Interviewer: The target is a response regulatory domain-containing protein from candidate division MSBL1, possibly just one domain of it: MEAVNLRVLLVDDEPDLLKQGEIFLKMENEELEVETTTSGEEAYQMVENEDFDAIISDYILPDMDGIEILEKLREEGDDVTFIIFTGRDSEEMEKKSLESGADKFLKKGRSPKTLYKKIVEEITASTE

The starting design is a 75-residue minibinder: QSLEEFAGELFVRMNLEQFEYYLEYLRKKHGDDVEVDVLSERELDEYRRMRYVRVTTPEGPMPFRVYDYYDEDDQ

Predicted complex (target, then binder):
Amino acid sequence: MEAVNLRVLLVDDEPDLLKQGEIFLKMENEELEVETTTSGEEAYQMVENEDFDAIISDYILPDMDGIEILEKLREEGDDVTFIIFTGRDSEEMEKKSLESGADKFLKKGRSPKTLYKKIVEEITASTE
Amino acid sequence: QSLEEFAGELFVRMNLEQFEYYLEYLRKKHGDDVEVDVLSERELDEYRRMRYVRVTTPEGPMPFRVYDYYDEDDQ
Repeated sequence: MEAVNLRVLLVDDEPDLLKQGEIFLKMENEELEVETTTSGEEAYQMVENEDFDAIISDYILPDMDGIEILEKLREEGDDVTFIIFTGRDSEEMEKKSLESGADKFLKKGRSPKTLYKKIVEEITASTE
Repeated sequence: QSLEEFAGELFVRMNLEQFEYYLEYLRKKHGDDVEVDVLSERELDEYRRMRYVRVTTPEGPMPFRVYDYYDEDDQ
């Protein structure tokens, strides 16, 4: 039957932003299983070793950036839903993200109301 | 002194708009059982302020760092 609990990995090098993101994602869908990490290398290993329905990553991370994770996964033929979610944006960053195979590029903003809804909609749309 | 009850815990960082949005959600969920206490205030610079806030619900207290700007957001 249909899967009810989608499993999501949230990657950001600031722990207090990870907690914020976890709160707002679960506000939009309380059944989401949200896991977090501050390390891009750990994120990549987690995705390689576990089944996630979506990855939400900052563009720049201190070790392995979100773009590097994305590119490695796509080169391996992994089609996991991958959303770049960043506080810095430029036309170049967005273009690079989408060309590398990201499903969505979103700027972190001050208003959470529509932003996290868009994220959850992308996650749920990708599973059906 | 109230900050000491959260020693070692992660304070959730939010701007004022994010915090108000979350409070609205909590009040829909818990009604009048949501209490908000400003524990302290700190000037970050000339344009920004951070408040340490405790939000208490039936599920327990949660600490926040809430920041806002002295001017409004640009359009």

Where do they meet?

Designer: The binder's first strand and helix lie against a target helix bearing Asp16, Gln20, Ile23, Phe24 and Met27, and a target loop that includes Arg110, Ser111 and Pro112. The structures are computed rather than measured, as is every verdict on whether binding rises, falls or holds. Each step is compared with the reference, the best design so far.

Interviewer: Is the Asp73→Glu variant predicted to bind worse?

Designer: No, about equally. This binder loop residue has no stable contact with the target in either form, and the mutation keeps its charge. The starting design remains the reference.

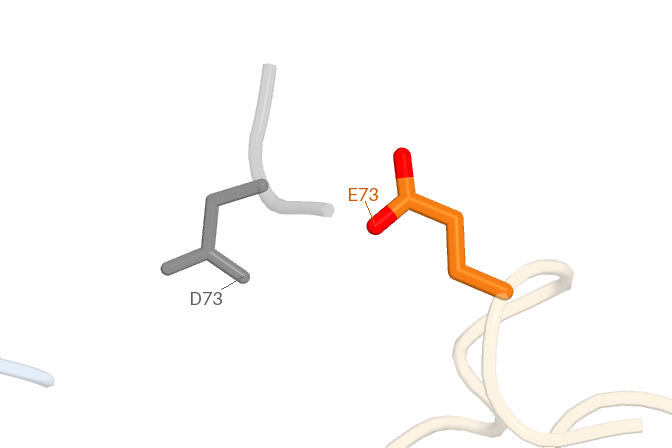
Asp73→Glu, with the old binder overlaid on the new pose and no target residue close enough to draw; close-ups show old side chains gray, new ones orange and target residues blue. In every panel, a dashed line is a polar contact in that particular model; the text goes by what most predictions agree on, which may be fewer bonds.

Interviewer: How does Gln18→Leu + Tyr22→Trp fare against the reference?

Designer: It fares worse in the prediction. Both sit in the binder's first helix. Leucine still touches target Phe24 and Pro112 but cannot make glutamine's hydrogen bond to target Gln20. Tryptophan keeps target Ile23 and Phe24 but loses Met27, and binder Tyr21 slips off target Pro112. Either mutation could be responsible.

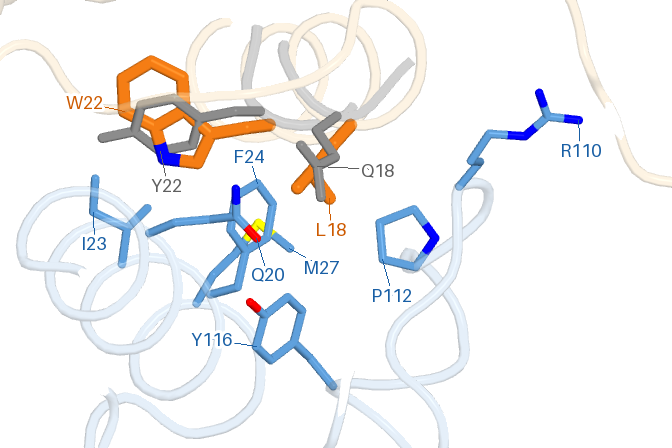
Gln18→Leu + Tyr22→Trp, with target Gln20, Ile23, Phe24, Met27 and Pro112.

Interviewer: Does Lys29→Tyr outperform the reference?

Designer: No, they are predicted to perform alike. The lysine, further along that helix, only grazes target Glu30, and tyrosine finds no lasting partner, so there seems little to lose.

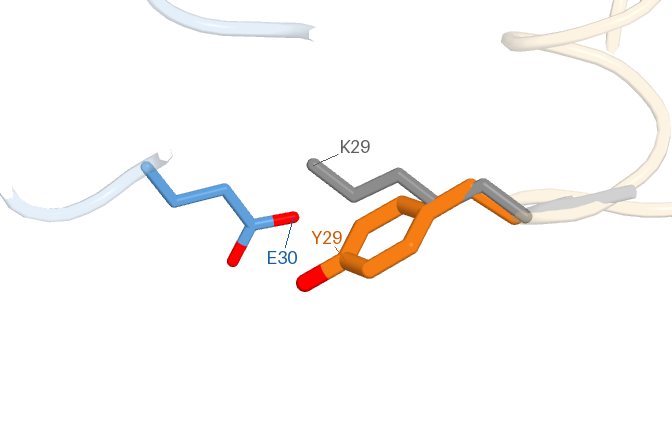
Lys29→Tyr, with target Glu30.

Interviewer: Can I order Tyr47→Glu + Arg54→Lys without expecting to lose binding?

Designer: Yes, binding is predicted to improve, and this becomes the reference. Neither position, one in a loop and one in the third strand, holds on to the target before or after. Binder Glu17 gains contact with target Pro112, but that hardly explains the result, and neither mutation can be credited alone.

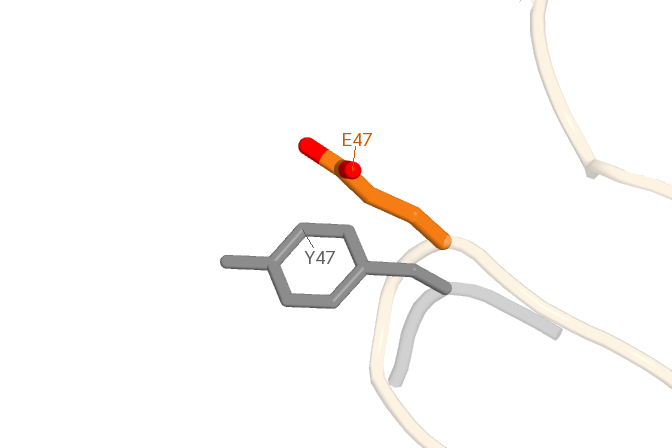
Tyr47→Glu, with no target residue close enough to draw.

Interviewer: Does Met14→Leu + Gln75→Lys make a better or a worse binder?

Designer: A worse one, as modelled. Met14, in the first strand, rests on target Ile23 and Phe24. The branched leucine touches Gln20 and Phe24 instead, while position 75 stays free of the target. Losing Ile23 is a plausible cause, though the mutations aren't separated. A new salt bridge from binder Lys29 to target Glu30 doesn't rescue the pair.

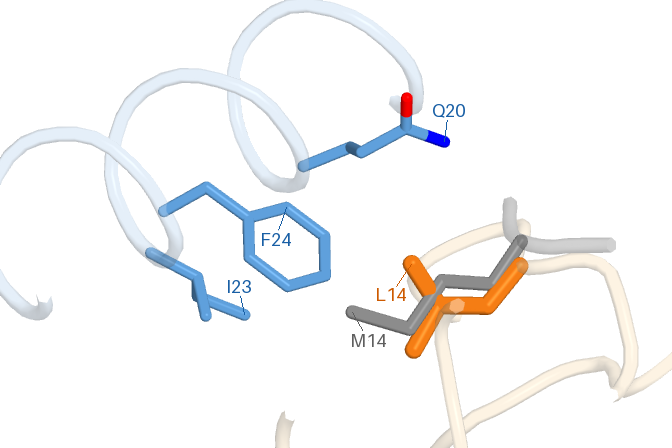
Met14→Leu, with target Gln20, Ile23 and Phe24.

Interviewer: Is Asp74→Ala expected to bind worse?

Designer: No, about equally. Neither side chain settles against the target, so this charge in the binder's tail appears dispensable. The reference stands.

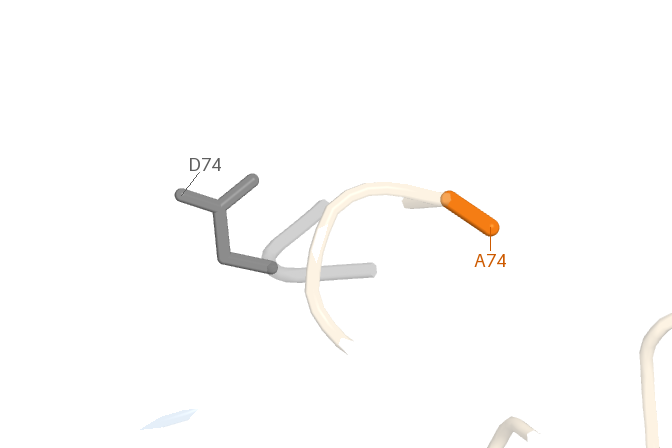
Asp74→Ala, with the old binder overlaid on the new pose and no target residue close enough to draw.

Interviewer: How does Gln18→Asn + Tyr21→Ser compare?

Designer: It is predicted to fare far worse. In the reference, Gln18 hydrogen-bonds to target Gln20 and touches Phe24 and Pro112, while Tyr21 spans target Phe24, Met27, Pro112 and Lys113. The variant has no reliable pose, so its contacts can't be read. Shortening both side chains presumably strips out much of the packing that joins the binder to the target's helix and loop.

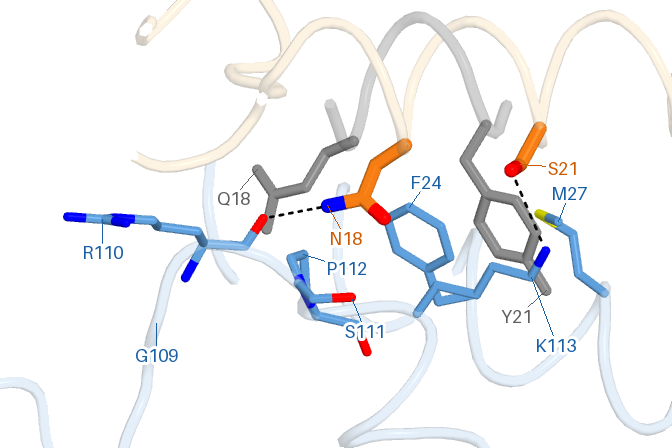
Gln18→Asn + Tyr21→Ser, with target Phe24, Met27, Pro112 and Lys113.

Interviewer: Does Arg13→Glu beat the reference at binding?

Designer: No, it underperforms in the prediction. This first-strand arginine forms a salt bridge with target Glu14 and lies against Asp16 and Leu17. Glutamate keeps the backbone hydrogen bond to target Gln20 but loses the bridge and puts a negative charge beside Asp16. Binder Leu10 and Val12 also lose contacts, suggesting that repulsion loosens the neighboring stretch.

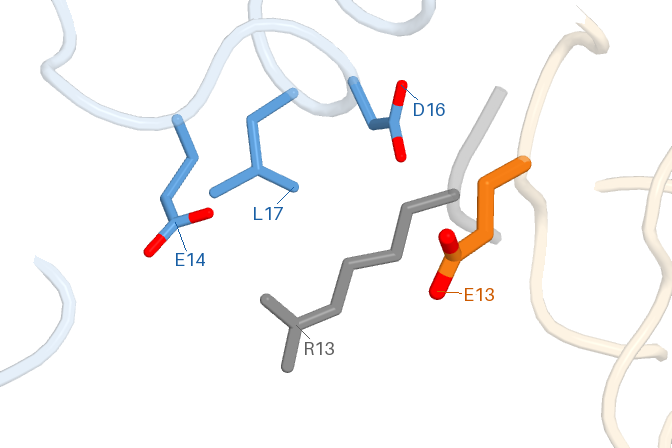
Arg13→Glu, with target Glu14, Asp16 and Leu17.

Interviewer: Is Leu10→Phe + Asp74→Glu safe to order?

Designer: No, predicted binding drops. Leu10, in the loop before the first strand, nestles against target Pro15, Asp16 and Lys19, and phenylalanine keeps none of those contacts. Position 74 remains unengaged and has already tolerated alanine, so I suspect the ring fits poorly, though it isn't tested alone.

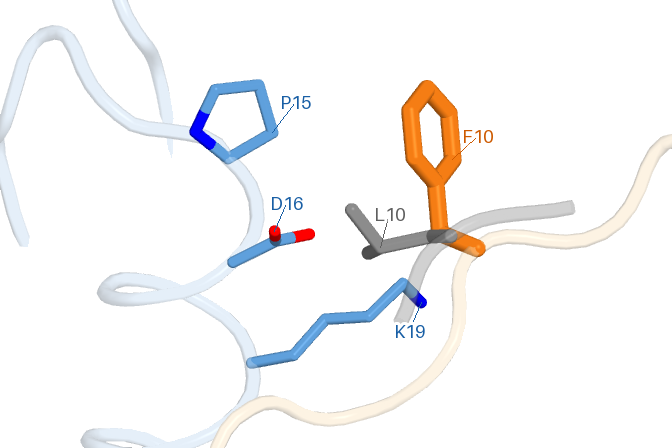
Leu10→Phe, with target Pro15, Asp16 and Lys19.

Interviewer: Would you rate Glu43→Gln a better or a worse binder?

Designer: A better binder by prediction, and the new reference. The mutation removes a negative charge from the second strand, where neither residue has a stable target contact. Elsewhere, binder Asp73 gains a salt bridge to target Arg88, and binder Glu17 leaves target Pro112. The effect looks indirect, and its cause is unclear.

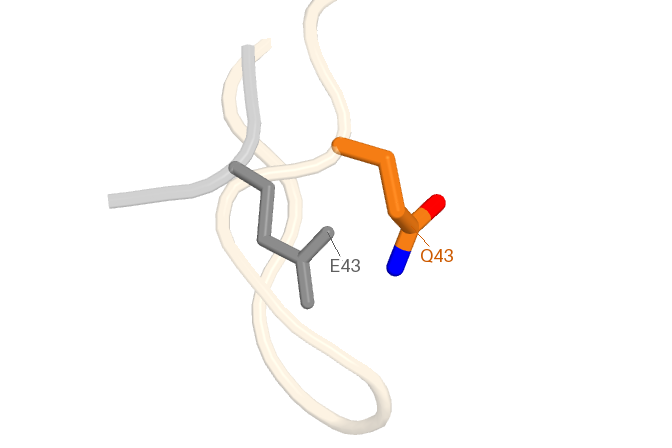
Glu43→Gln, with no target residue close enough to draw.

Interviewer: Is Val12→Pro going to bind worse?

Designer: Yes, far worse, according to the prediction. Val12 sits in the first strand against target Lys19, Gln20 and Ile23, and proline loses Gln20. Further away, binder Tyr70 leaves target Gly109 and Arg110, and binder Glu72 loses its salt bridge to target Lys107. Proline restricts the backbone and lacks an amide hydrogen, so it may distort the strand and shift the wider interface.

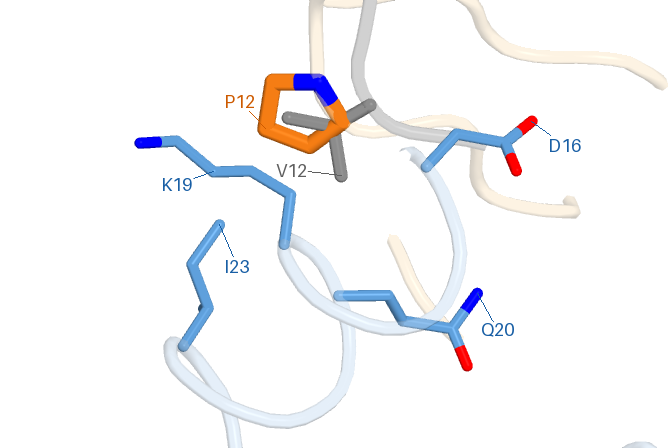
Val12→Pro, with target Asp16, Lys19, Gln20 and Ile23.

Interviewer: How does Val12→Pro + Tyr25→His fare?

Designer: Its predicted binding is far worse than the reference's. The same proline-associated losses recur, although binder Glu17 regains target Pro112. In the first helix, histidine keeps Tyr25's contact with target Met27 but not its hydrogen bond to Glu30. Proline alone causes a large drop, so this says little about histidine.

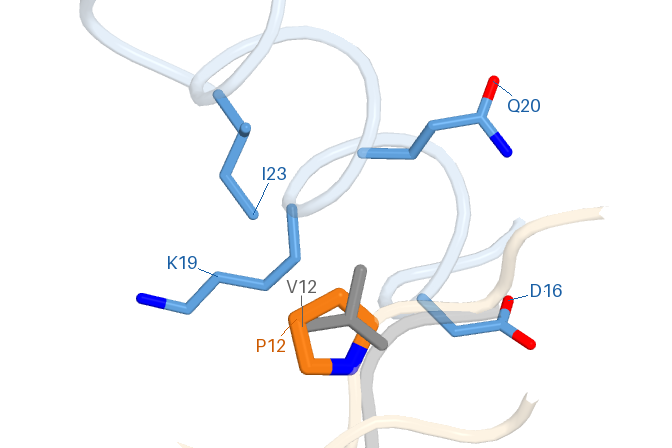
Val12→Pro, with target Asp16, Lys19, Gln20 and Ile23.

Interviewer: Does Leu10→Val + Tyr25→His outperform the reference?

Designer: No, they are modelled as performing alike, so the reference stays. Valine preserves the contacts with target Pro15, Asp16 and Lys19, suggesting that a compact aliphatic side chain suits this spot. Histidine again keeps target Met27 without bonding to Glu30. Binder Arg13 gains a backbone hydrogen bond with target Asp16, while the binder's tail lets go of target Arg88 and Lys108. Gains and losses may cancel.

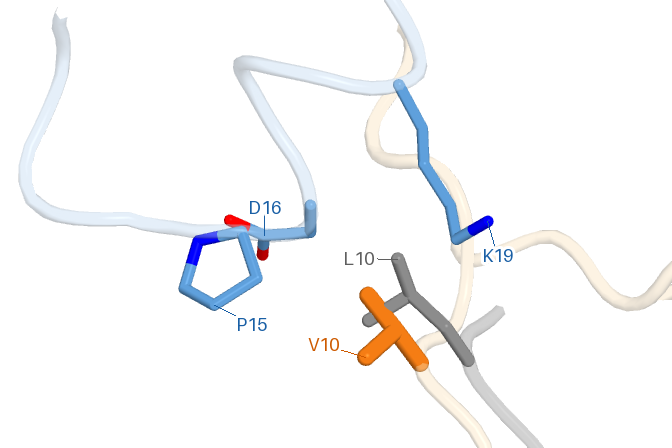
Leu10→Val, with target Pro15, Asp16 and Lys19.

Interviewer: Can I order Phe11→Met + Tyr25→His without worrying?

Designer: No, binding is expected to drop sharply. Loop residue 11 only brushes target Asp16 in either form. The missing hydrogen bond to target Glu30 and the tail's lost contacts are shared with the previous step, which holds steady, so they don't explain this. Phe11 might support the binder's own shape, but that is an inference from paired mutations.

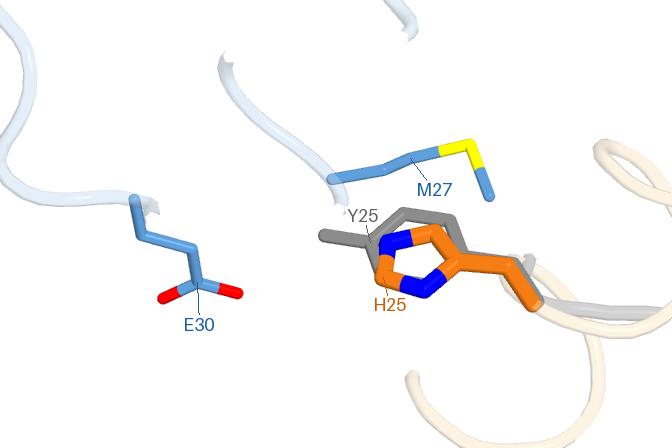
Tyr25→His, with target Met27 and Glu30.

Interviewer: Does Tyr22→Met turn this into a better or a worse binder?

Designer: A better one in the prediction, and it becomes the reference. Both side chains reach from the first helix to target Ile23 and Met27. Flexible, nonpolar methionine may fit that greasy surface more comfortably than a rigid ring, though the contacts don't establish this. Binder Val12 loses target Ile23, and the bridge from binder Asp73 to target Arg88 disappears, so that bridge seems inessential.

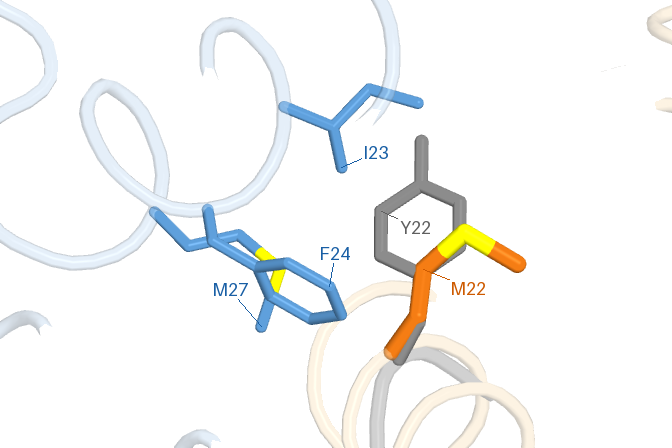
Tyr22→Met, with target Ile23, Phe24 and Met27.

Interviewer: Is Tyr70→Phe predicted to bind worse?

Designer: Yes, worse. Tyr70, in the binder's tail, lies against target Gly109 and Arg110. Phenylalanine doesn't stay there, and binder Gln75 also loses target Lys108. Only a hydroxyl is removed, so that group may help seat the ring against this polar loop, although no specific hydrogen bond is evident.

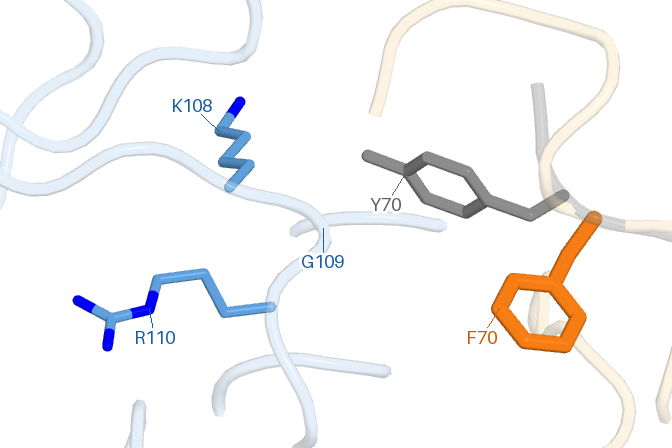
Tyr70→Phe, with target Lys108, Gly109 and Arg110.

Interviewer: How does Met62→Gln compare with the reference?

Designer: It fares about equally in the prediction. In the fourth strand, methionine skims target Ile23 and glutamine skims Lys19, while binder Val12 recovers target Ile23. This peripheral position seems to accept either, and the reference is unchanged.

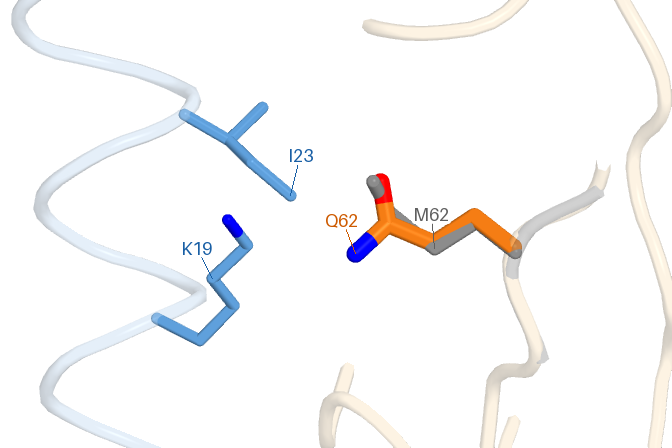
Met62→Gln, with target Lys19 and Ile23.

Interviewer: Which design is best overall?

Designer: The one carrying Tyr22→Met + Glu43→Gln + Tyr47→Glu + Arg54→Lys: QSLEEFAGELFVRMNLEQFEYMLEYLRKKHGDDVEVDVLSERQLDEERRMRYVKVTTPEGPMPFRVYDYYDEDDQ

It is predicted to bind far better than the start, with a confidently modelled interface. Of the four mutated residues, only Met22 makes stable contact with the target.

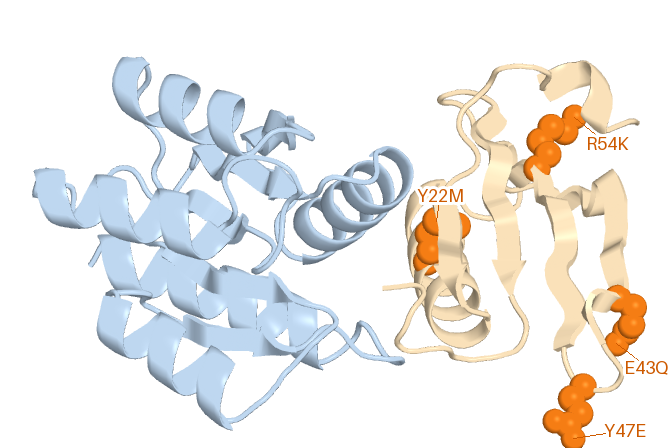
The whole final complex, with the target pale blue, the binder pale orange and side chains that differ from the start as orange spheres.

Interviewer: So what does this target want from a binder?

Designer: The predictions favor nonpolar packing over target Ile23, Phe24 and Met27, supplied by binder Met14, Tyr21, Met22 and Phe64. Position 22 does better with methionine than tyrosine. Within that patch, binder Gln18 offers a hydrogen bond to target Gln20, and at its edge Tyr25 and Lys29 meet target Glu30.

They also favor positive charge facing target Glu14 and Asp16, provided by binder Arg13 and Arg65. Beside it, the binder does well with leucine or valine at 10, phenylalanine at 11 and valine at 12. The target's loop from Lys107 to Ser111 is met by polar binder residues: Asn15, Glu17, Tyr70, Glu72 and Gln75.

The predictions argue against proline at binder position 12, glutamate at 13, removing the hydroxyl at 70, and shrinking 18 and 21 together. Phenylalanine at 10, methionine at 11, leucine at 14 or 18 and tryptophan at 22 are also suspect, though each appears only alongside another mutation.